# Editing a minibinder against a Planctomycetota histidine kinase

Our target was a histidine kinase from Planctomycetota, possibly just one domain of it. The surface the binder covered ran from a short helix, across a loop and strand, to a long helix near the end of the chain, mixing greasy side chains with charged ones.

The target sequence: MSQTDNPVGRILIADDNEQNRELLEAYLSDEPHEILMAADGQETVAVAREKQPDLILLDIMMPKMSGYEVCQKLRADETTAKIPVLMVTALKEMGDIEKAVAAGADDFLTKPVHRLELKTRVRSLLRVRHLSNERDRLLAYLAEVDSSASPK

The starting helical minibinder, 92 residues long: SSSSLSLLSEEFKKPRLLYEVLKEEAGEERVEELLEAIEQNPELKEKLQKIFESKDLDKIRSVFFQFVKFLIKDPERLKEVYRRAEEVLEER

Backbone model:
Amino acid sequence: MSQTDNPVGRILIADDNEQNRELLEAYLSDEPHEILMAADGQETVAVAREKQPDLILLDIMMPKMSGYEVCQKLRADETTAKIPVLMVTALKEMGDIEKAVAAGADDFLTKPVHRLELKTRVRSLLRVRHLSNERDRLLAYLAEVDSSASPK
Amino acid sequence: SSSSLSLLSEEFKKPRLLYEVLKEEAGEERVEELLEAIEQNPELKEKLQKIFESKDLDKIRSVFFQFVKFLIKDPERLKEVYRRAEEVLEER
């Protein structure tokens, strides 16, 4: 069955806009993920520490603590340092992408988010999260990249 | 190696220019080792070739993001690599 090839996990969706959180949850509904929600950066860090999600979908522009700052805090705390972070953001400028890399994000998507692209990135990050060897993670993650042309 | 160069054919100008940036900033030996590992994975190689053939800049940028993150750990060097890479991706 195809479901044995799709990992299921606990996913924290962090975005201050309720409609954005609901959209991402709906996009991921094909698999029985456990969805957690956070509406600001401080809540995101608190939920990550308490609930130990397998993956965090993180908006950069949140009140109280930016997504960059959230990611930096997660990486600095040993209990959350290895949780994959996928940044999902409306920000398209190169400086913002550089900051995401520097903060320790595992990948990023720009809004508007496309369903197939999100599902692919989530599946890939969940699948490879257990690999301790960095090269093996990179190669396994790249093997999940969708090679078909993106819709215009 | 000669097999790693198939991903960098003349037809794929932007990936080839990005490869040169990586070589200069991360070192030729490290970059060649990574490309050789990709060449030894035929399914991955085929997928990356299709991405380059599609000329989908968002996907090419995503692949490059992963290479840079793996190859470069120094924050200041990372900023320079990404600055140079963006010039390649925005070049006309």
């Amino acid at each position: 069955m195809s479901q044995t090839d799709n990992p299921v996990g606990r996913i924290l969706i962090a975005d201050d806009n309720e409609q954005n959180r609901e959209l991402l949850e709906a996009y991921l509904s094909d698999e029985p993920h456990e969805i957690l929600m956070a509406a600001d950066g401080q809540e995101t860090v608190a939920v990550a520490r308490e609930k130990q999600p397998d993956l965090i979908l993180l908006d950069i522009m949140m009140p109280k603590m930016s997504g960059y700052e959230v990611c930096q805090k997660l990486r600095a705390d040993e209990t959350t340092a290895k949780i994959p972070v996928l940044m999902v953001t409306a920000l398209k400028e190169m400086g913002d992408i550089e900051k995401a890399v520097a903060a320790g994000a595992d990948d990023f998507l720009t809004k508007p988010v496309h369903r197939l692209e999100l599902k692919t990135r989530v599946r890939s990050l969940l699948r490879v999260r257990h690999l301790s060897n960095e090269r093996d993670r990179l190669l396994a993650y790249l093997a999940e990249v969708d090679s078909s042309a993106s819709p215009k | 190696s000669s097999s790693s160069l198939s991903l960098l054919s003349e037809e794929f100008k932007k990936p080839r220019l990005l490869y040169e940036v990586l070589k200069e900033e991360a070192g030729e030996e490290r970059v060649e080792e990574l490309l050789e590992a990709i060449e030894q994975n035929p399914e991955l190689k085929e997928k990356l070739q299709k991405i380059f053939e599609s000329k989908d800049l968002d996907k090419i940028r995503s692949v490059f993001f992963q290479f840079v993150k793996f190859l470069i750990k120094d924050p200041e060097r990372l900023k320079e690599v990404y600055r140079r890479a963006e010039e390649v991706l925005e070049e006309r």

Every structure here, and every gain, loss or tie, was computed rather than measured. Each round edited the binder and compared the result with the reference, the best design up to then.

## Lys47Glu, Lys73Arg and Tyr82Ala

These edits, applied to the starting binder, yielded a looser predicted binder. Lys47 had hydrogen-bonded to the backbone of target Ala143; glutamate lost that bond and put a negative charge beside target Asp146. Ala82 lost the tyrosine's contact with target Ile97, while Arg73 kept the salt bridge to target Glu134. Repulsion or lost packing could explain the drop.

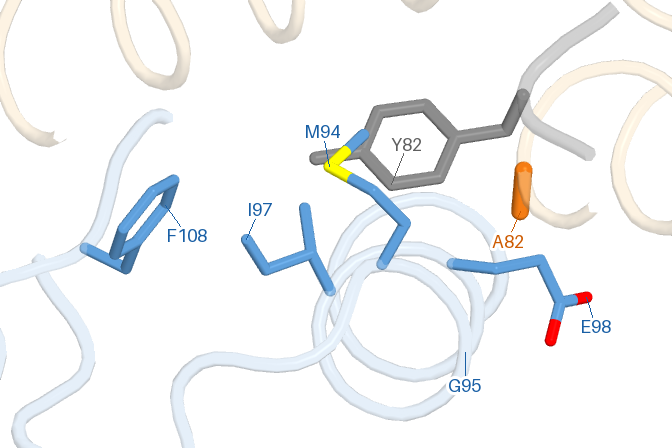
Tyr82Ala near target Met94, Ile97 and Glu98, with the old side chain gray, the new one orange and target residues blue. In every panel, a dashed line is a polar contact in that particular model; the text goes by what most predictions agree on, which may be fewer bonds.

## Arg83Met and Glu86Asp

Introduced into the binder, this pair compromised predicted affinity. In helix 5, position 83 had no lasting contact either way, and Asp86 still touched target Met94. Binder Lys69 slipped off target Asp106, but the cause of the decline was unclear.

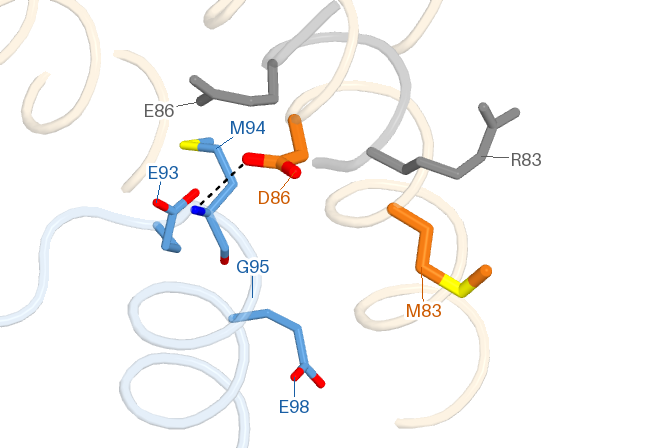
Arg83Met and Glu86Asp near target Glu93, Met94 and Glu98.

## Asp58Glu and Phe70Tyr

This variant was expected to bind more tightly, and it became the reference. Both edits lay in helix 4. Asp58 had lacked a stable partner, whereas the longer glutamate hydrogen-bonded to target Thr110. Tyr70 kept the phenylalanine's place against target Glu134, Arg135 and Leu138, where a hydroxyl might suit the charged surroundings. Either edit could have helped.

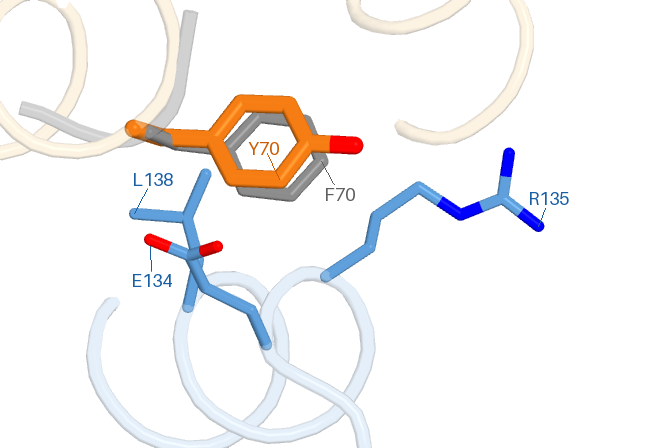
Phe70Tyr beside target Glu134, Arg135 and Leu138.

## Ser62Arg and Tyr82Met

Together, these yielded a binder modelled as equivalent to the reference, which stayed. Ser62, in helix 4, had hydrogen-bonded to target Arg121. Arginine instead formed a salt bridge with target Asp107 and lay against Phe108 and Val145, though it also crowded the like-charged Arg121. Met82 gave up target Met94 and Ile97. Gains and losses may have cancelled.

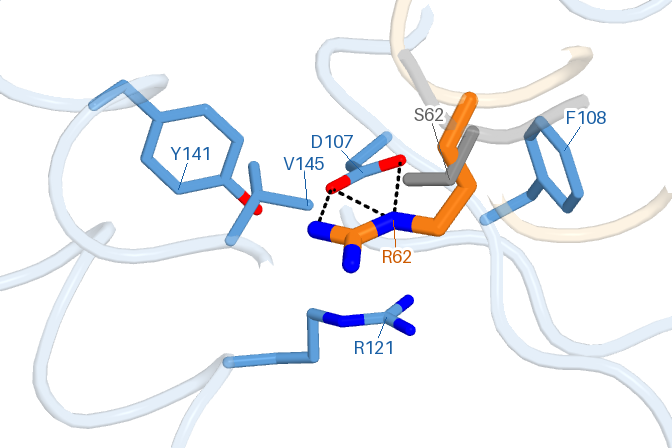
Ser62Arg among target Asp107, Phe108, Arg121, Tyr141 and Val145.

## Glu11Lys, Ser62Arg and Leu78Arg

With these edits, predicted affinity improved, and all three were carried forward. Arg62 again bridged to target Asp107, and now also hydrogen-bonded to target Tyr141 and Ser148. Arg78, in helix 5, kept the leucine's contacts with target Val101 and Ala102 but left Glu98. Lys11, in a loop, made no lasting contact, and elsewhere binder Lys50 gained a salt bridge to target Asp146. Since Ser62Arg had also appeared in a tie, it could not claim sole credit.

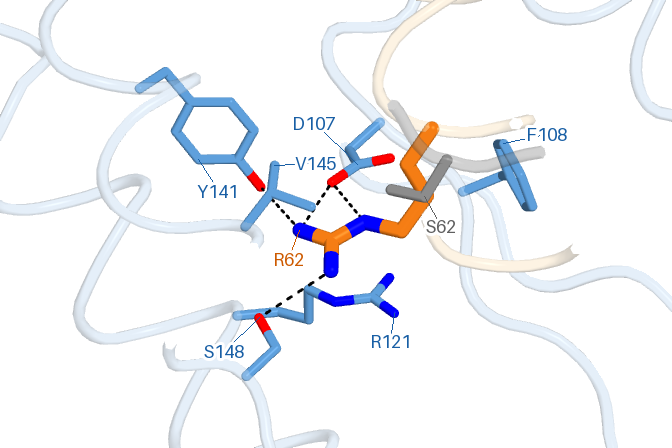
Ser62Arg with target Asp107, Arg121, Tyr141 and Ser148.

## Ala26Val and Ile60Val

The resulting variant was predicted to bind as well as the reference, and was not kept. Neither position, in helices 1 and 4, engaged the target before or after, which probably explains the tie.

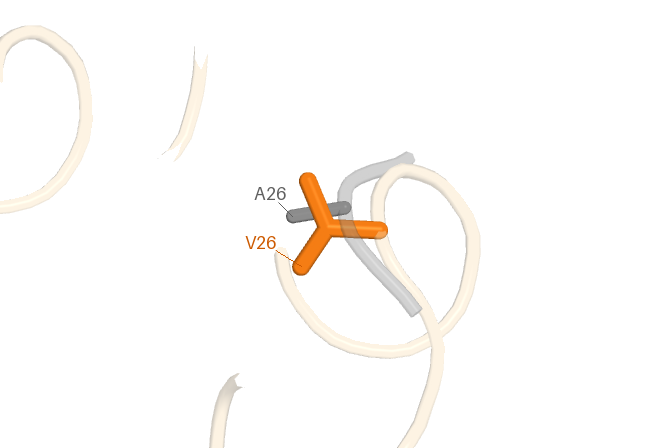
Ala26Val, with no target residue close enough to draw.

## Ser2Lys, Lys45Phe and Tyr82Met

Applied to the reference, these yielded an equivalent binder in the prediction, so the reference stood. Positions 2 and 45 stayed clear of the target. Met82 matched the tyrosine's packing against target Ile97, Glu98 and Val101, suggesting that a ring was optional here. Binder Lys50 lost its bridge to target Asp146 without evident cost.

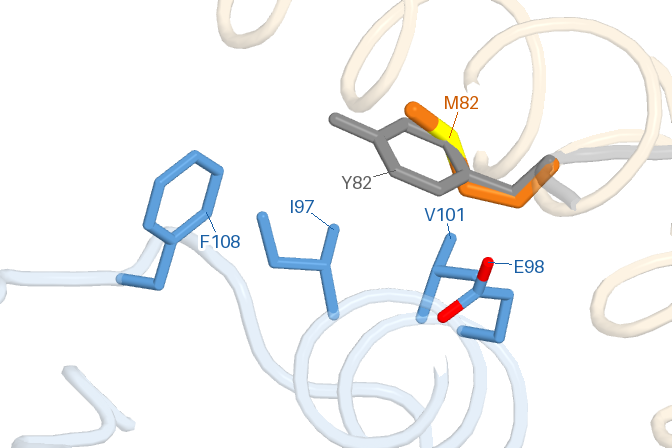
Tyr82Met against target Ile97, Glu98 and Val101.

## Tyr19Leu, Arg30Ala and Glu91Ser

Computed affinity was conserved with these edits, which were left behind. None of the three positions held a contact with the target in either form. Binder Glu58 no longer sat close to the like-charged target Glu117, but that brought no apparent benefit.

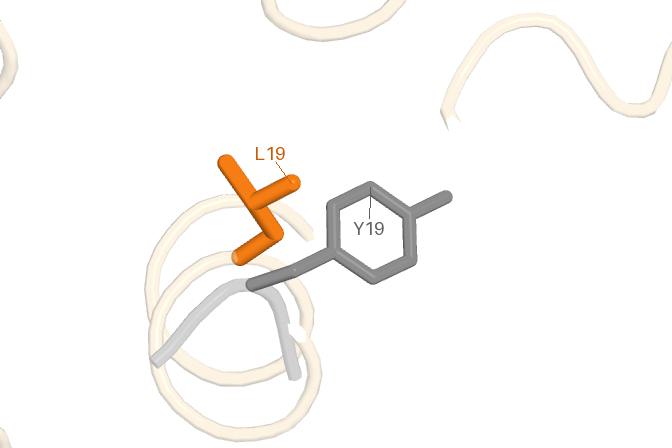
Tyr19Leu, with no target residue nearby.

## Val68Leu and Arg83Phe

This variant was expected to bind less tightly than the reference. Val68, in helix 4, had rested on target Val101, and leucine lost that contact despite being larger. Phe83 still touched target Glu98 and added a backbone hydrogen bond, but offered that acid no positive charge. Binder Lys50 and Lys59 also lost their bonds to target Asp146. Poorer fit or poorer charge matching may have been responsible.

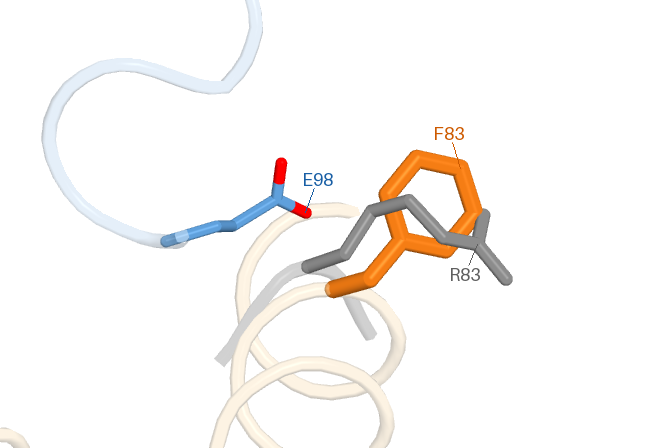
Arg83Phe beside target Glu98.

## Leu48Val and Tyr70Arg

These edits yielded a far looser predicted binder, with no reliable placement on the target. Leu48, in helix 3, had only grazed target Leu142, while Tyr70 had lain against target Glu134, Arg135 and Leu138. Swapping that ring for a positive charge near Arg135 was a plausible culprit, though the shorter valine might also have disturbed the binder's own packing.

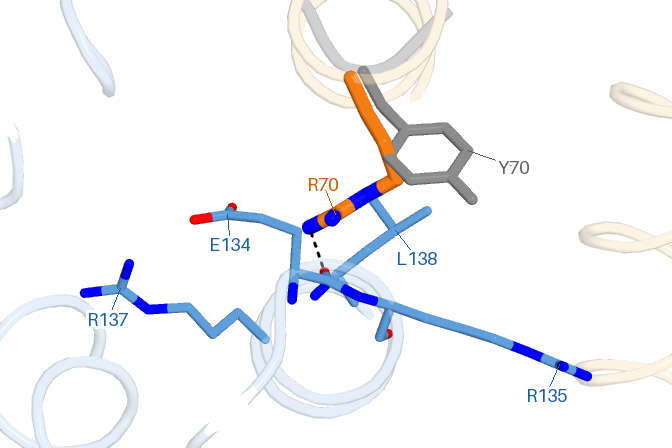
Tyr70Arg near target Glu134, Arg135, Arg137 and Leu138.

## Glu33Val, Phe65His and Arg83Lys

Introduced together, these severely compromised predicted affinity and left the binding position uncertain. Glu33 had just brushed target Arg135, and Lys83 preserved the charge that had faced target Glu98. Phe65, in helix 4, had nestled among target Ile97, Ala100, Val101, Ala105 and Phe108. A smaller, polar histidine would probably suit that greasy pocket poorly, although it was never tested alone.

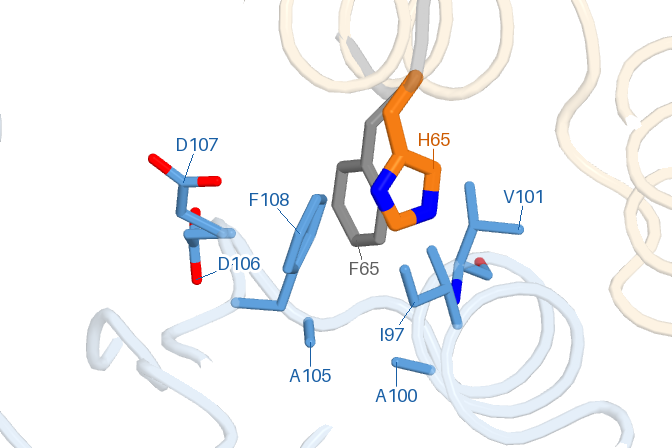
Phe65His, overlaid on the reference pose, among target Ile97, Ala100, Val101 and Phe108.

## Leu48Met and Glu53Lys

This helix 3 variant was predicted to match the reference, which stayed. Flexible Met48 settled against target Leu142, which leucine had hardly reached, and position 53 remained out of contact. The extra packing brought no clear gain.

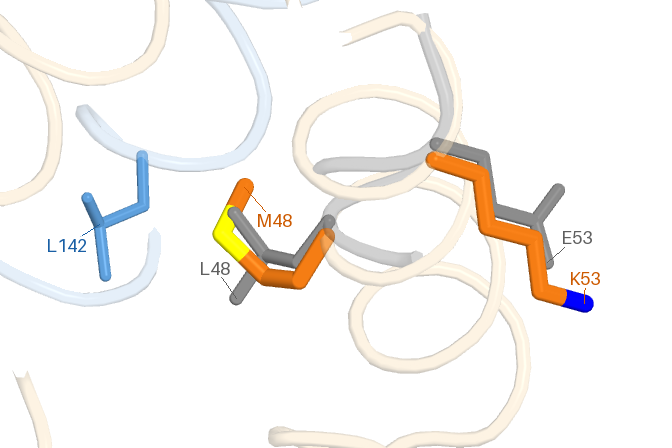
Leu48Met and Glu53Lys, with target Leu142.

## Leu34His, Arg61Asn and Val63Ile

The three edits yielded a much weaker binder in the model, one that could not be placed with confidence. Leu34, in helix 2, had leaned on target Leu138, and Val63 on target Leu142, while Arg61 had only skimmed target Ile97 and Phe108. A polar histidine or a bulkier isoleucine could have upset the packing against those leucines, but the edits could not be separated.

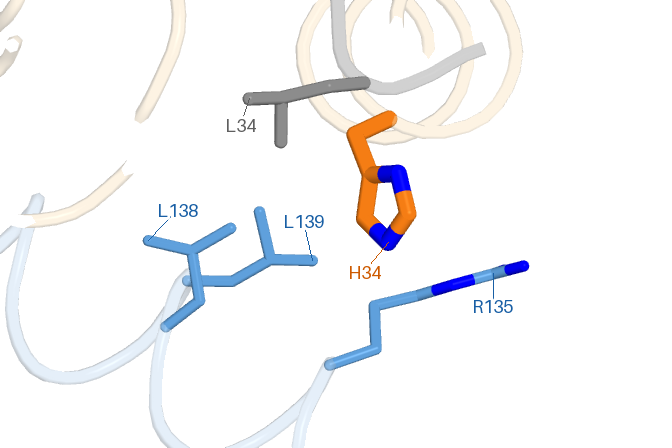
Leu34His near target Arg135, Leu138 and Leu139.

## Ile60Val and Tyr82Met

This pairing conserved predicted affinity and was not adopted. Val60 again stayed off the target, and Met82 again covered target Ile97, Glu98 and Val101 as tyrosine had. A long nonpolar side chain seemed sufficient there.

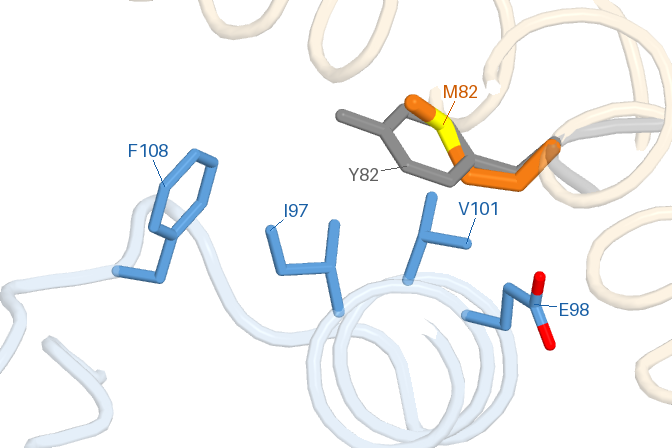
Tyr82Met beside target Ile97, Glu98, Val101 and Phe108.

## Glu10Gln and Lys50Arg

The variant was expected to bind about as well as the reference, and did not replace it. Position 10, in a loop, had no regular partner. In helix 3, Arg50 inherited the lysine's salt bridge to target Asp146, so either positive side chain appeared to serve.

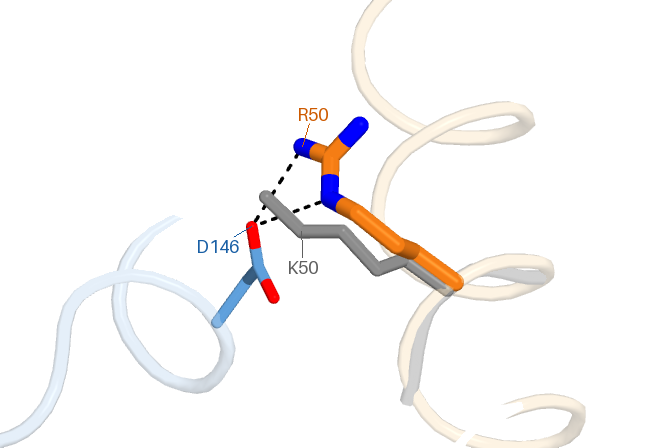
Lys50Arg facing target Asp146.

## Glu43Lys and Lys50Arg

Applied to the reference, this pair also yielded a predicted equivalent and was set aside. Arg50 again bridged to target Asp146. The charge reversal at position 43, also in helix 3, neither made nor broke a target contact.

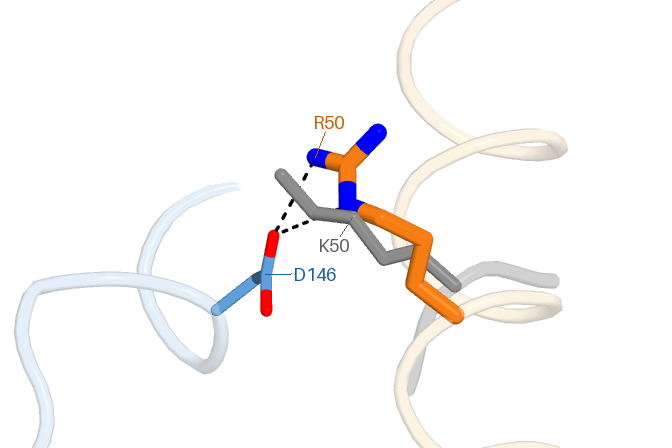
Lys50Arg next to target Asp146.

## Leu34Ile, Arg61Gln and Lys69Gly

With these edits, modelled affinity was conserved and the reference stood. Ile34 kept the nonpolar contact with target Leu138, and Gln61 lost only the arginine's glancing contacts. Gly69, in helix 4, surrendered a salt bridge to target Asp106 and packing along that loop, merely grazing target Val101. Either the lysine mattered little, or a new bridge between binder Glu33 and target Arg135 compensated.

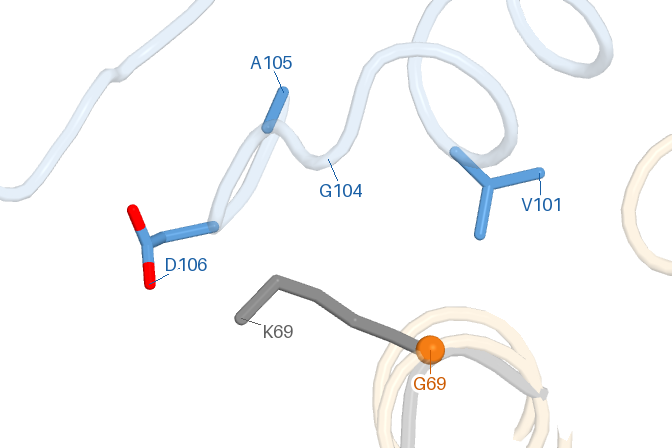
Lys69Gly near target Val101, Gly104, Ala105 and Asp106.

## The final design

The best design came from round five, carrying Glu11Lys, Asp58Glu, Ser62Arg, Phe70Tyr and Leu78Arg. It was predicted to bind far better than the start, with a confidently modelled interface.

Its sequence: SSSSLSLLSEKFKKPRLLYEVLKEEAGEERVEELLEAIEQNPELKEKLQKIFESKDLEKIRRVFFQFVKYLIKDPERRKEVYRRAEEVLEER

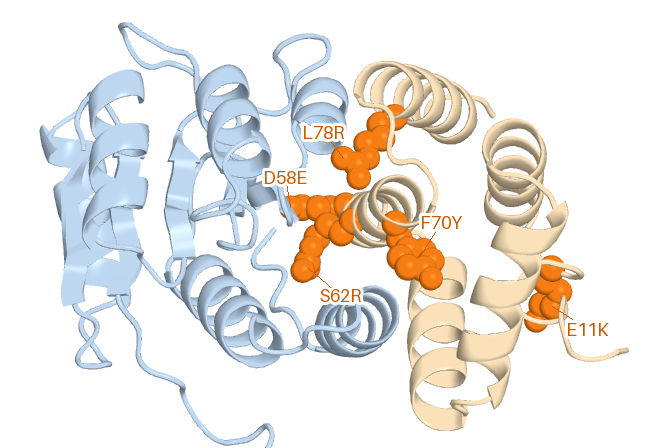
The final complex, with the target pale blue, the binder pale orange and side chains that differ from the start as orange spheres.

## What this target wants

The predictions favored an interface centred on binder helix 4, with phenylalanine at 65 in the pocket around target Val101 and Phe108, and an aromatic ring at 70 against target Leu138. Nonpolar side chains at binder positions 34, 44, 63 and 67 covered target Leu138, Leu139 and Leu142. Leucine or isoleucine served at 34, and tyrosine or methionine at 82.

Around that core, the favored design had Glu58 reaching target Thr110, Arg62 paired with target Asp107, and positive side chains at 47 and 50 near target Asp146 and at 73 near target Glu134. Edits confined to positions off the interface made no clear difference.

The predictions argued most strongly against variants with histidine at 34 or 65, or arginine at 70. Less sharply, they disfavored those with an acid at 47, alanine at 82, leucine at 68 or no positive charge at 83. Each of these came with other edits, so the individual warnings remain inferences.